# Point mutations in an antibody Fv modelled against a molybdopterin synthase subunit

The target was the molybdopterin synthase sulfur carrier subunit from Hyphomicrobiales.

Target sequence: MKIIFFAKIREIIGKEEENIAFPENVRTVNDMLSFLKEYNKIYYNVFENYDFLIACDEELVDMDYNISKTKEIAIFPPVTGG

Starting Fv, with heavy (HC) and light (LC) chains each numbered sequentially: VH: QVQLQQSGPGLVKPSGTLSLTCAVSGASIADEAWDSWVRQSPGRGLEWIGGIYFGRITSYSPSLKSRVTMSVDQPKNQFSLHLTSVTAADTAVYYCARFENDGSYWGQGTLVTVSS VL: DIQLTQSPSSLSVSVGDRVTITCRASQAIKDNLAWYQQKPGKAPKLLLYAASTLGSGVPSRFSGSGSGTDFTLTISSLQPEDFATYYCQHIDKRVFFGGGTKVEIK

Predicted structure:
């Protein structure tokens, strides 16, 4: 799975992208977030302390979205408006 | 200065496709911003239609998602709206808008009338 | 999705009046709320973002407060150019607008 980071999230993580092989029991965005929190402390920090959005194959998705056929995930902060 | 300039026809036949284009100057469509379409009619107020983030990531209003597509022309620094199967209920002033963390920019608006 | 409920829907006021407009979110949104002013025939103009931060070039008679679900726009002393419709807005994965508050001359 290719994961791409944008804006403030990219700055905190310190890289533009990462390739991670998820176990078969990682099926939803929520599953992925839980896996990533245990995978690396920097992900734990990002997901616990910062606002973020998830896109799968260039479409914004909810946390229950099934990622089993997803090729690319993007993680980035929301625009605060105005 | 960031500026948004709209273009496209103001008259569309029922069951046709509404198509509008927004040209962005003074900033890149690939920036950290929501490049969006918003419409306004007397009975509906301001209604967000959809947006493109970083010139590539899309989100659409759930009520319009089945009829709406947005696209990017990166070389021209433009983004476009296509709304299919229009009815009189789609008659509105259409704006392109860019939402940033500390500012917003709006096109001039286009009155689109859906009429036989 | 988040629903933004503005009240009142309209106000009849006089120059010099203190004007208060409210916006309530259907769920907590921290301070992620913007206020817009729109005059007839014109695009909306940003007044405030992050609940209380003034947009560029916005007069100091405009102020905002609130966090969580309840937000307020205040005009401390209404000027003739302030007769307009005001909208609140929230952005997350989608963009939400309140229904608007029309401020008109008494």
């Amino acid at each position: 799975m290719k994961i791409i980071f944008f804006a403030k999230i990219r700055e905190i993580i310190g890289k533009e992208e990462e390739n991670i092989a998820f176990p078969e029991n990682v099926r939803t965005v929520n599953d992925m977030l839980s896996f990533l929190k245990e995978y690396n402390k920097i992900y734990y920090n990002v997901f616990e302390n910062y606002d973020f959005l998830i896109a799968c194959d260039e479409e914004l998705v909810d946390m229950d979205y099934n990622i089993s056929k997803t090729k690319e995930i993007a993680i980035f902060p929301p625009v605060t408006g105005g | 200065q960031v500026q948004l300039q709209q273009s496209g026809p103001g008259l569309v036949k029922p069951s046709g496709t509404l198509s509008l284009t927004c040209a962005v100057s003074g900033a890149s469509i690939a920036d950290e911003a929501w490049d969006s379409w918003v419409r306004q009619s007397p009975g509906r107020g301001l209604e967000w239609i959809g947006g493109i983030y970083f010139g590539r990531i899309t989100s659409y209003s759930p009520s319009l998602k089945s009829r709406v597509t947005m696209s990017v022309d990166q070389p021209k620094n433009q983004f476009s709206l296509h709304l299919t199967s229009v009815t009189a209920a789609d008659t509105a002033v259409y704006y392109c808008a860019r939402f940033e963390n500390d500012g917003s920019y709006w096109g001039q608006g286009t009155l689109v009338t859906v009429s036989s | 999705d988040i629903q933004l409920t503005q009240s009142p829907s309209s106000l009849s006021v006089s120059v010099g009046d203190r004007v208060t407009i409210t916006c309530r979110a259907s769920q907590a949104i921290k301070d992620n709320l913007a206020w817009y002013q729109q005059k007839p025939g014109k695009a909306p103009k940003l007044l405030l973002y992050a609940a209380s931060t003034l947009g560029s070039g916005v007069p100091s008679r405009f102020s905002g407060s609130g966090s969580g679900t309840d937000f307020t726009l205040t005009i401390s002393s209404l000027q003739p150019e302030d007769f307009a419709t005001y909208y609140c807005q929230h952005i997350d994965k989608r963009v939400f607008f309140g229904g608007g508050t029309k401020v008109e001359i008494k």

All structures and binding outcomes described here were computed predictions, not measurements.

## HC Tyr53 to Leu

This mutant was expected to bind more strongly than the starting Fv and became the baseline. HC Tyr53, in CDR-H2, had rested against target Phe76 and Val79 and hydrogen-bonded to the Pro77 backbone. Leucine kept only the Phe76 contact, while HC Asn101 picked up target Val79. These contacts did not readily explain the gain.

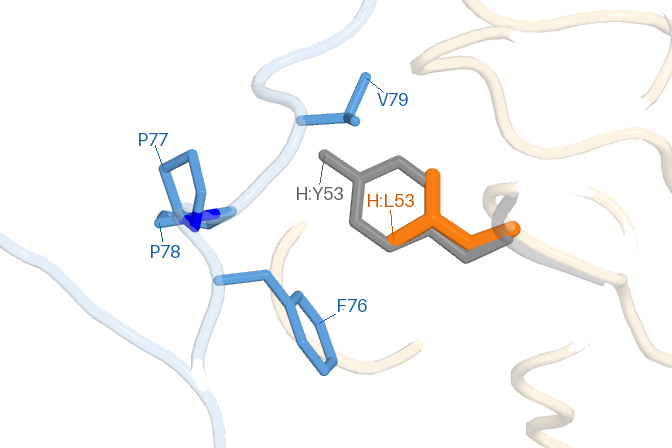
HC Tyr53 (gray) to Leu (orange), with target Phe76, Pro77, Pro78 and Val79 in blue. Here and below, any dashes link polar atoms that lie close in one sampled model; only those that persist from model to model count as bonds in the text.

## HC Trp34 to Phe and HC Ile57 to Phe

Together, these mutations were predicted to improve binding, and both entered the baseline. In CDR-H2, HC Phe57 retained isoleucine's contacts with target Ala55, Glu58 and Phe76 and added Phe6 and Ala74. In CDR-H1, HC Phe34 kept target Val79 but lost Leu60. A ring at HC 57 plausibly covered the target's nonpolar strand surface better, although neither mutation was tested alone.

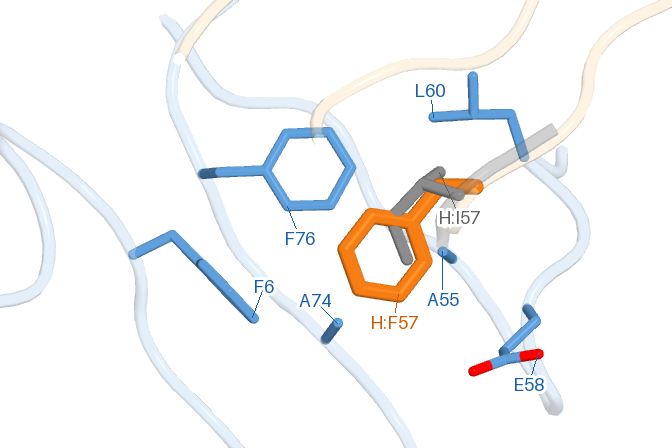
HC Ile57 to Phe, with target Phe6, Ala55, Glu58, Ala74 and Phe76.

## LC Asp92 to Phe

Introduced into the baseline, this mutation did not appreciably alter predicted binding and was not kept. The CDR-L3 aspartate had only grazed target Leu53 and Pro78, whereas phenylalanine packed against both. Extra nonpolar contact at this spot apparently offered little.

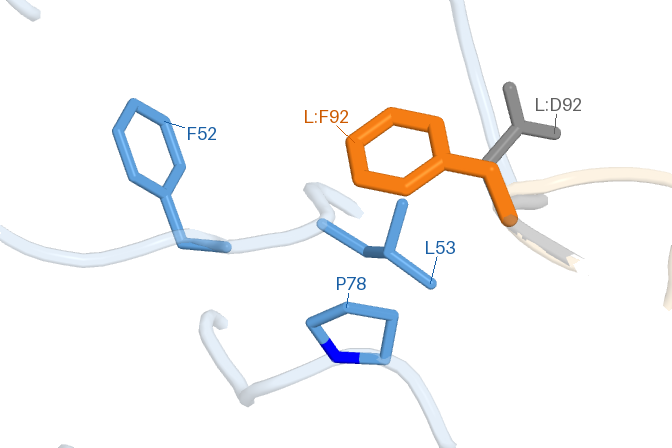
LC Asp92 to Phe, with target Phe52, Leu53 and Pro78.

## HC Phe57 to Tyr and HC Asp102 to His

This pair appeared neutral for modelled binding, and the baseline stood. HC Tyr57 touched the same target residues as phenylalanine, suggesting that the site could accommodate a hydroxyl. In CDR-H3, HC His102 preserved the main-chain hydrogen bond to target Gly82, an interaction that requires no particular side chain.

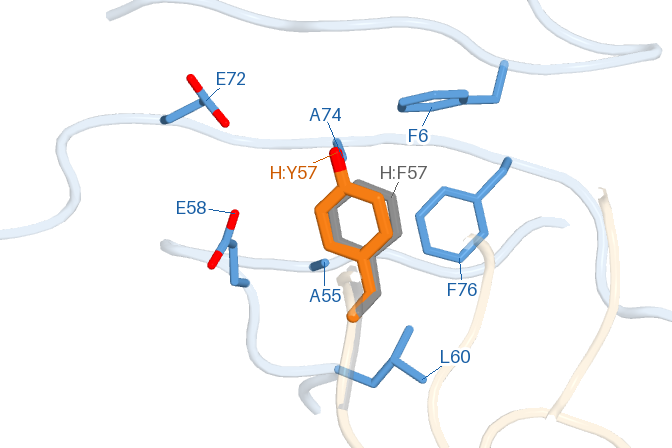
HC Phe57 to Tyr, with target Phe6, Ala55, Glu58, Ala74 and Phe76.

## HC Arg56 to Asn

Predicted binding was impaired in this mutant, which was discarded. HC Arg56, in CDR-H2, had formed salt bridges with target Glu58 and Glu72; asparagine scarcely reached Glu58. The acidic pair probably favored both the length and the positive charge of arginine.

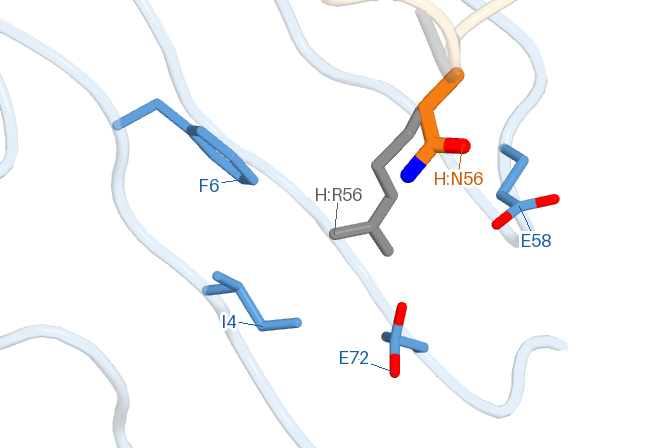
HC Arg56 to Asn, with target Ile4, Phe6, Glu58 and Glu72.

## HC Phe34 to Glu

With this mutation, computed affinity held steady, and the baseline retained phenylalanine. Glutamate largely gave up the contact with target Val79, while HC Leu53 gained target Leu60 and HC Asn101 added a hydrogen bond to target Thr80. Either the ring contributed little or these adjustments offset its loss.

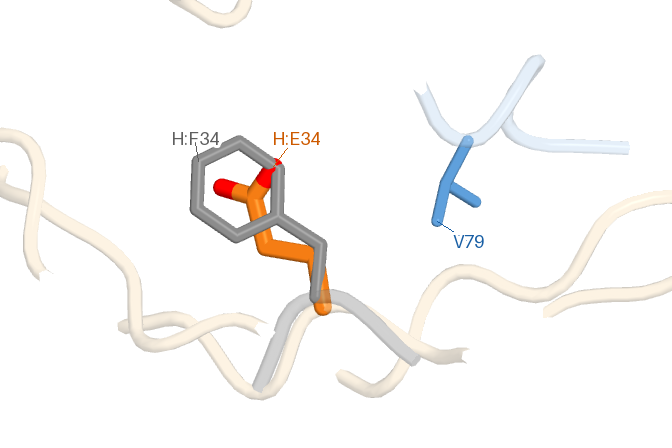
HC Phe34 to Glu, with target Val79.

## HC Leu53 to Asp and HC Phe99 to Tyr

The double mutant was expected to bind on par with the baseline and was not adopted. Despite its charge, HC Asp53 still lay against target Phe76. HC Tyr99, in CDR-H3, made closer contact with target Gly81, but LC Tyr36 lost its hydrogen bond to that residue's backbone. Opposing effects could not be excluded.

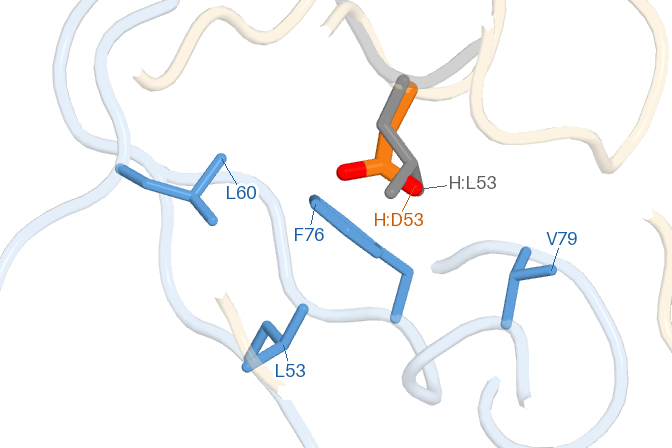
HC Leu53 to Asp, with target Leu53, Leu60, Phe76 and Val79.

## HC Ala33 to Leu and HC Phe34 to Trp

These CDR-H1 mutations were predicted to weaken binding greatly and were rejected. HC Ala33 had brushed target Val79, but leucine made no lasting contact, and HC Trp34 met target Leu60 instead of Val79. HC Glu100, HC Asn101 and LC Tyr36 lost hydrogen bonds to the target's Thr80–Gly82 tail, although Asn101 gained another to Thr80.

The added bulk may have disturbed the seating of that tail. Tryptophan had been present in earlier baselines, so the loss could not be assigned to it alone.

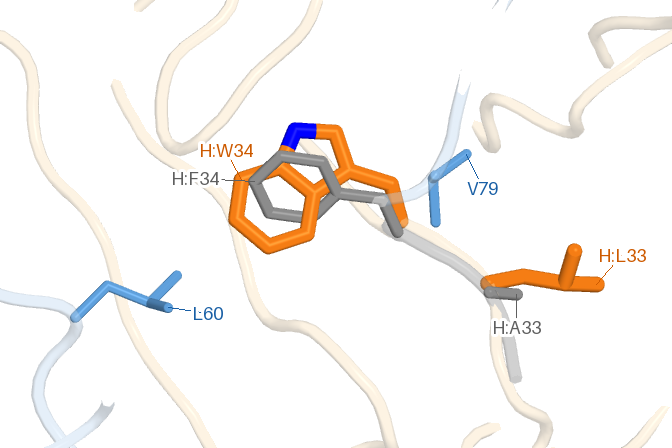
HC Ala33 to Leu and HC Phe34 to Trp, with target Leu60 and Val79.

## HC Leu53 to Tyr

Placed in the baseline, this reversion boosted predicted binding and was carried forward. Where leucine had packed only against target Phe76, tyrosine also reached target Leu53, Leu60, Pro78 and Val79 and hydrogen-bonded to the Val79 backbone. HC Glu32 gained contact with target Ala7, while HC Phe34 loosened from Val79.

Leucine had been preferred alongside HC Trp34 and Ile57. The reversal suggested that phenylalanines at those positions let tyrosine settle differently, perhaps into space beside target Leu60 vacated by tryptophan.

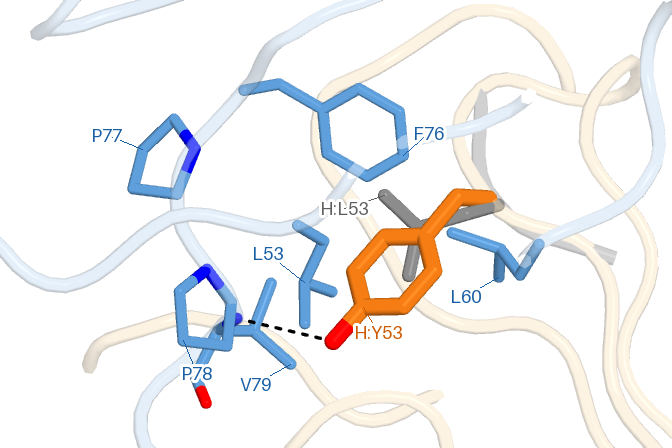
HC Leu53 to Tyr, with target Leu53, Leu60, Phe76, Pro78 and Val79.

## LC Lys93 to Leu

This CDR-L3 mutation seemed neutral for predicted binding and was not retained. Leucine stayed against target Leu60 and Val61 but lost the Leu53 contact and the salt bridge to Asp62. Neighboring LC Arg94 took over that bridge, which may have masked the loss of charge.

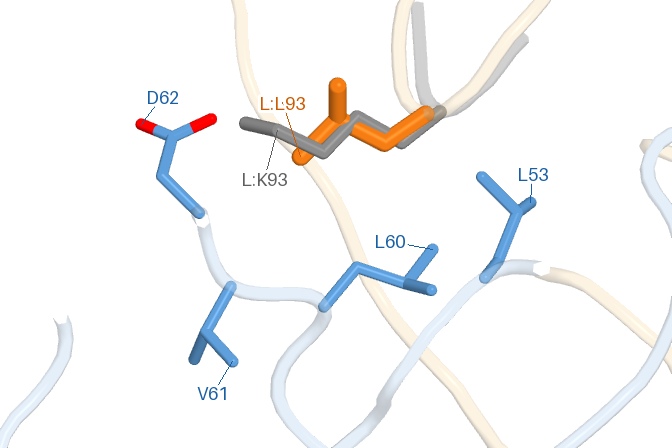
LC Lys93 to Leu, with target Leu53, Leu60, Val61 and Asp62.

## HC Ala33 to Asn and HC Phe57 to Arg

Modelled binding was severely impaired by this pair, and neither mutation was kept. HC Asn33, like alanine, only skimmed target Val79. HC Arg57 lost target Ala74 and paired with target Glu72, while HC Arg56 lost its own bridge to that glutamate. Placing a charge on a largely nonpolar patch for no net gain in salt bridges was probably costly, although HC Asn33 may also have contributed.

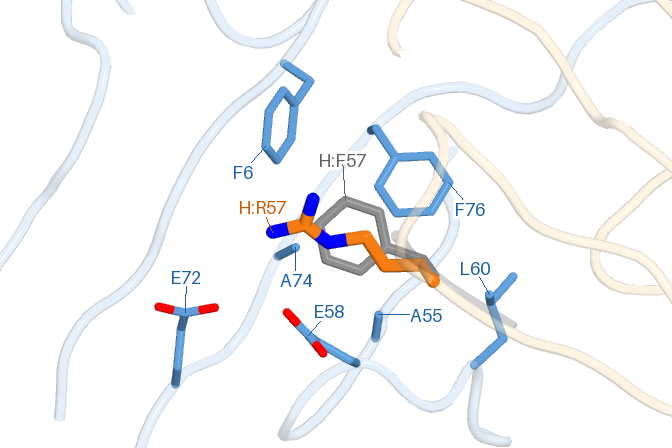
HC Phe57 to Arg, with target Phe6, Ala55, Glu58, Glu72, Ala74 and Phe76.

## HC Phe34 to Tyr

When the binder carried this mutation, its predicted affinity held steady, leaving the baseline unchanged. HC Phe34 was by now only marginally in contact with target Val79, and tyrosine made similarly faint contacts with Leu60 and Val79. The hydroxyl seemed tolerated without finding a partner on the target.

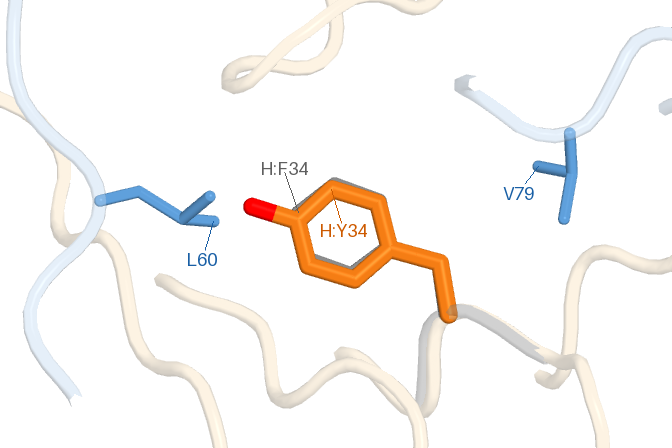
HC Phe34 to Tyr, with target Leu60 and Val79.

## HC Glu100 to Asp

For this CDR-H3 mutant, binding was expected to be comparable to the baseline's, and glutamate stayed. The shorter acid preserved the main-chain hydrogen bonds to target Gly81 and Gly82. HC Asn101 lost a hydrogen bond to target Thr80, and LC Leu46 its contact with target Gly82, at no evident cost.

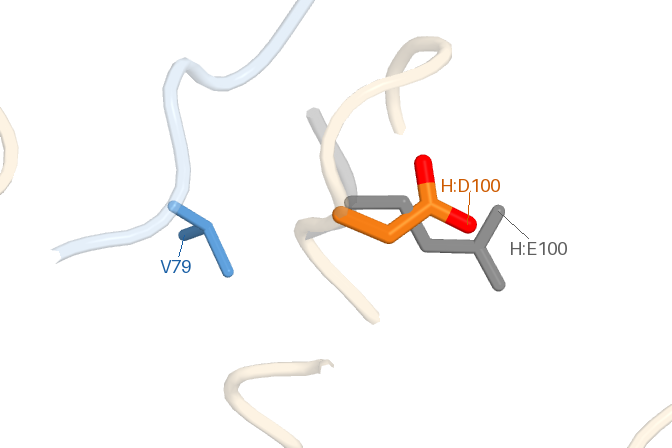
HC Glu100 to Asp, with target Val79.

## HC Phe99 to Met

This mutation was predicted to leave binding much as it was and was set aside. Flexible methionine settled against target Gly81, which the ring had only grazed. At target Gly82, a new backbone hydrogen bond from LC Tyr49 accompanied lost packing by LC Leu46, suggesting a roughly even exchange.

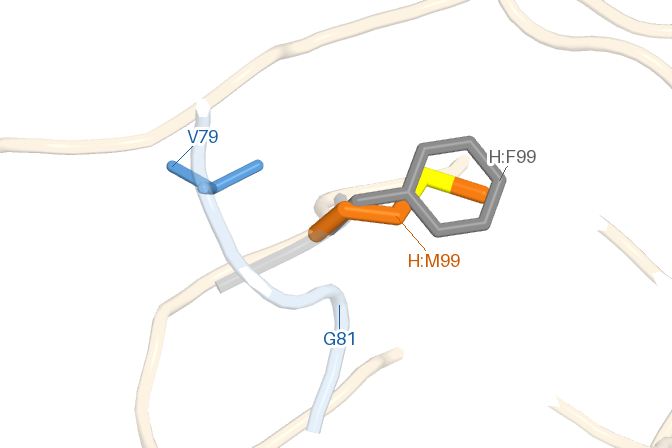
HC Phe99 to Met, with target Val79 and Gly81.

## HC Glu100 to Phe

Swapped into the baseline, phenylalanine did not noticeably change computed binding and was not adopted. The main-chain hydrogen bond to target Gly81 persisted, while that to Gly82 disappeared. Tolerance of both aspartate and phenylalanine implied that this position acted mainly through its backbone.

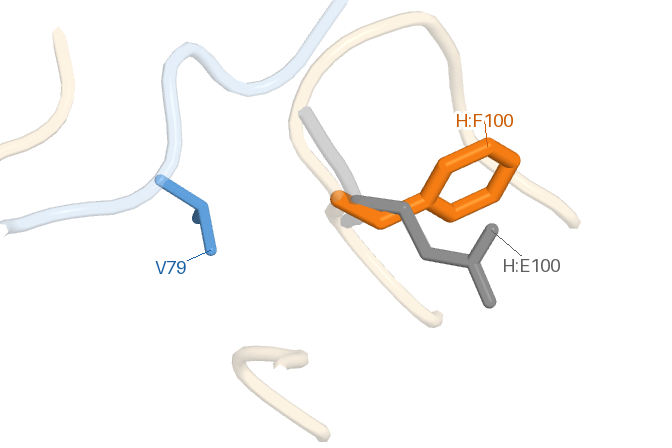
HC Glu100 to Phe, with target Val79.

## HC Asp102 to Gln and LC Lys93 to Trp

The combination looked neutral for predicted binding and was not carried forward. HC Gln102 lost the main-chain bond to target Gly82 and only lightly touched Gly81. LC Trp93 covered target Leu53, Leu60, Val61 and Asp62 but could not form lysine's salt bridge. Its broad ring may have compensated, although the effects were not separated.

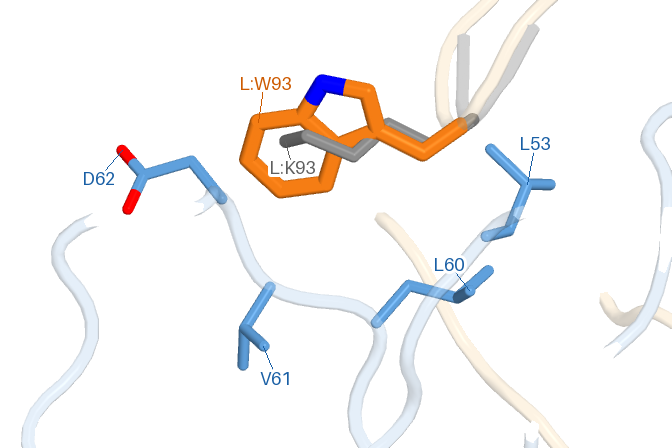
LC Lys93 to Trp, with target Leu53, Leu60, Val61 and Asp62.

## HC Asp102 to Asn

Predicted binding was preserved in this mutant, and the baseline kept aspartate. The similarly sized, uncharged asparagine lost the main-chain hydrogen bond to target Gly82 and remained only just in contact. As the histidine and glutamine mutants had also suggested, the negative charge appeared dispensable.

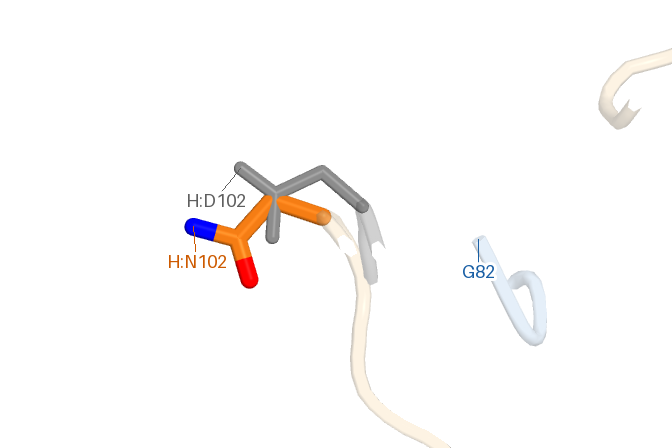
HC Asp102 to Asn, with target Gly82.

## HC Trp34 to Phe with HC Ile57 to Phe: the resulting design

The best design was the baseline established by HC Leu53 to Tyr. It differed from the starting Fv only by HC Trp34 to Phe and HC Ile57 to Phe, yet was predicted to bind far better, with a confidently modelled interface.

Final sequence: VH: QVQLQQSGPGLVKPSGTLSLTCAVSGASIADEAFDSWVRQSPGRGLEWIGGIYFGRFTSYSPSLKSRVTMSVDQPKNQFSLHLTSVTAADTAVYYCARFENDGSYWGQGTLVTVSS VL: DIQLTQSPSSLSVSVGDRVTITCRASQAIKDNLAWYQQKPGKAPKLLLYAASTLGSGVPSRFSGSGSGTDFTLTISSLQPEDFATYYCQHIDKRVFFGGGTKVEIK

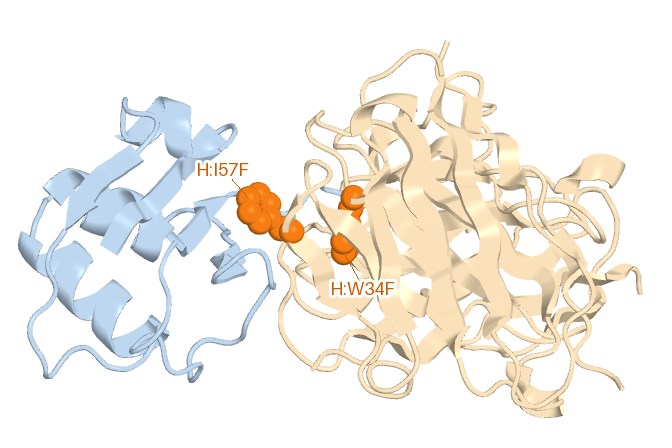
The final complex, with the target in pale blue, the binder in pale orange, and HC Phe34 and Phe57 as orange spheres.

The predictions favored an aromatic CDR-H2 over the target's nonpolar surface: Phe or Tyr at HC 57 against target Phe6, Ala55, Ala74 and Phe76, and, given Phe at HC 34 and 57, Tyr at HC 53 against target Leu60, Phe76 and Val79. They also favored a long, positive side chain at HC 56 for target Glu58 and Glu72. HC Phe54 and Thr58 supplied further packing and backbone bonds, respectively, but were never varied.

CDR-H3 held the target's tail largely through backbone hydrogen bonds, and HC 99, 100 and 102, like LC 92 and 93, accepted other side chains without predicted gain. The changes to avoid were a short, neutral residue at HC 56, combined bulk at HC 33 and 34, and Arg at HC 57 together with Asn at HC 33.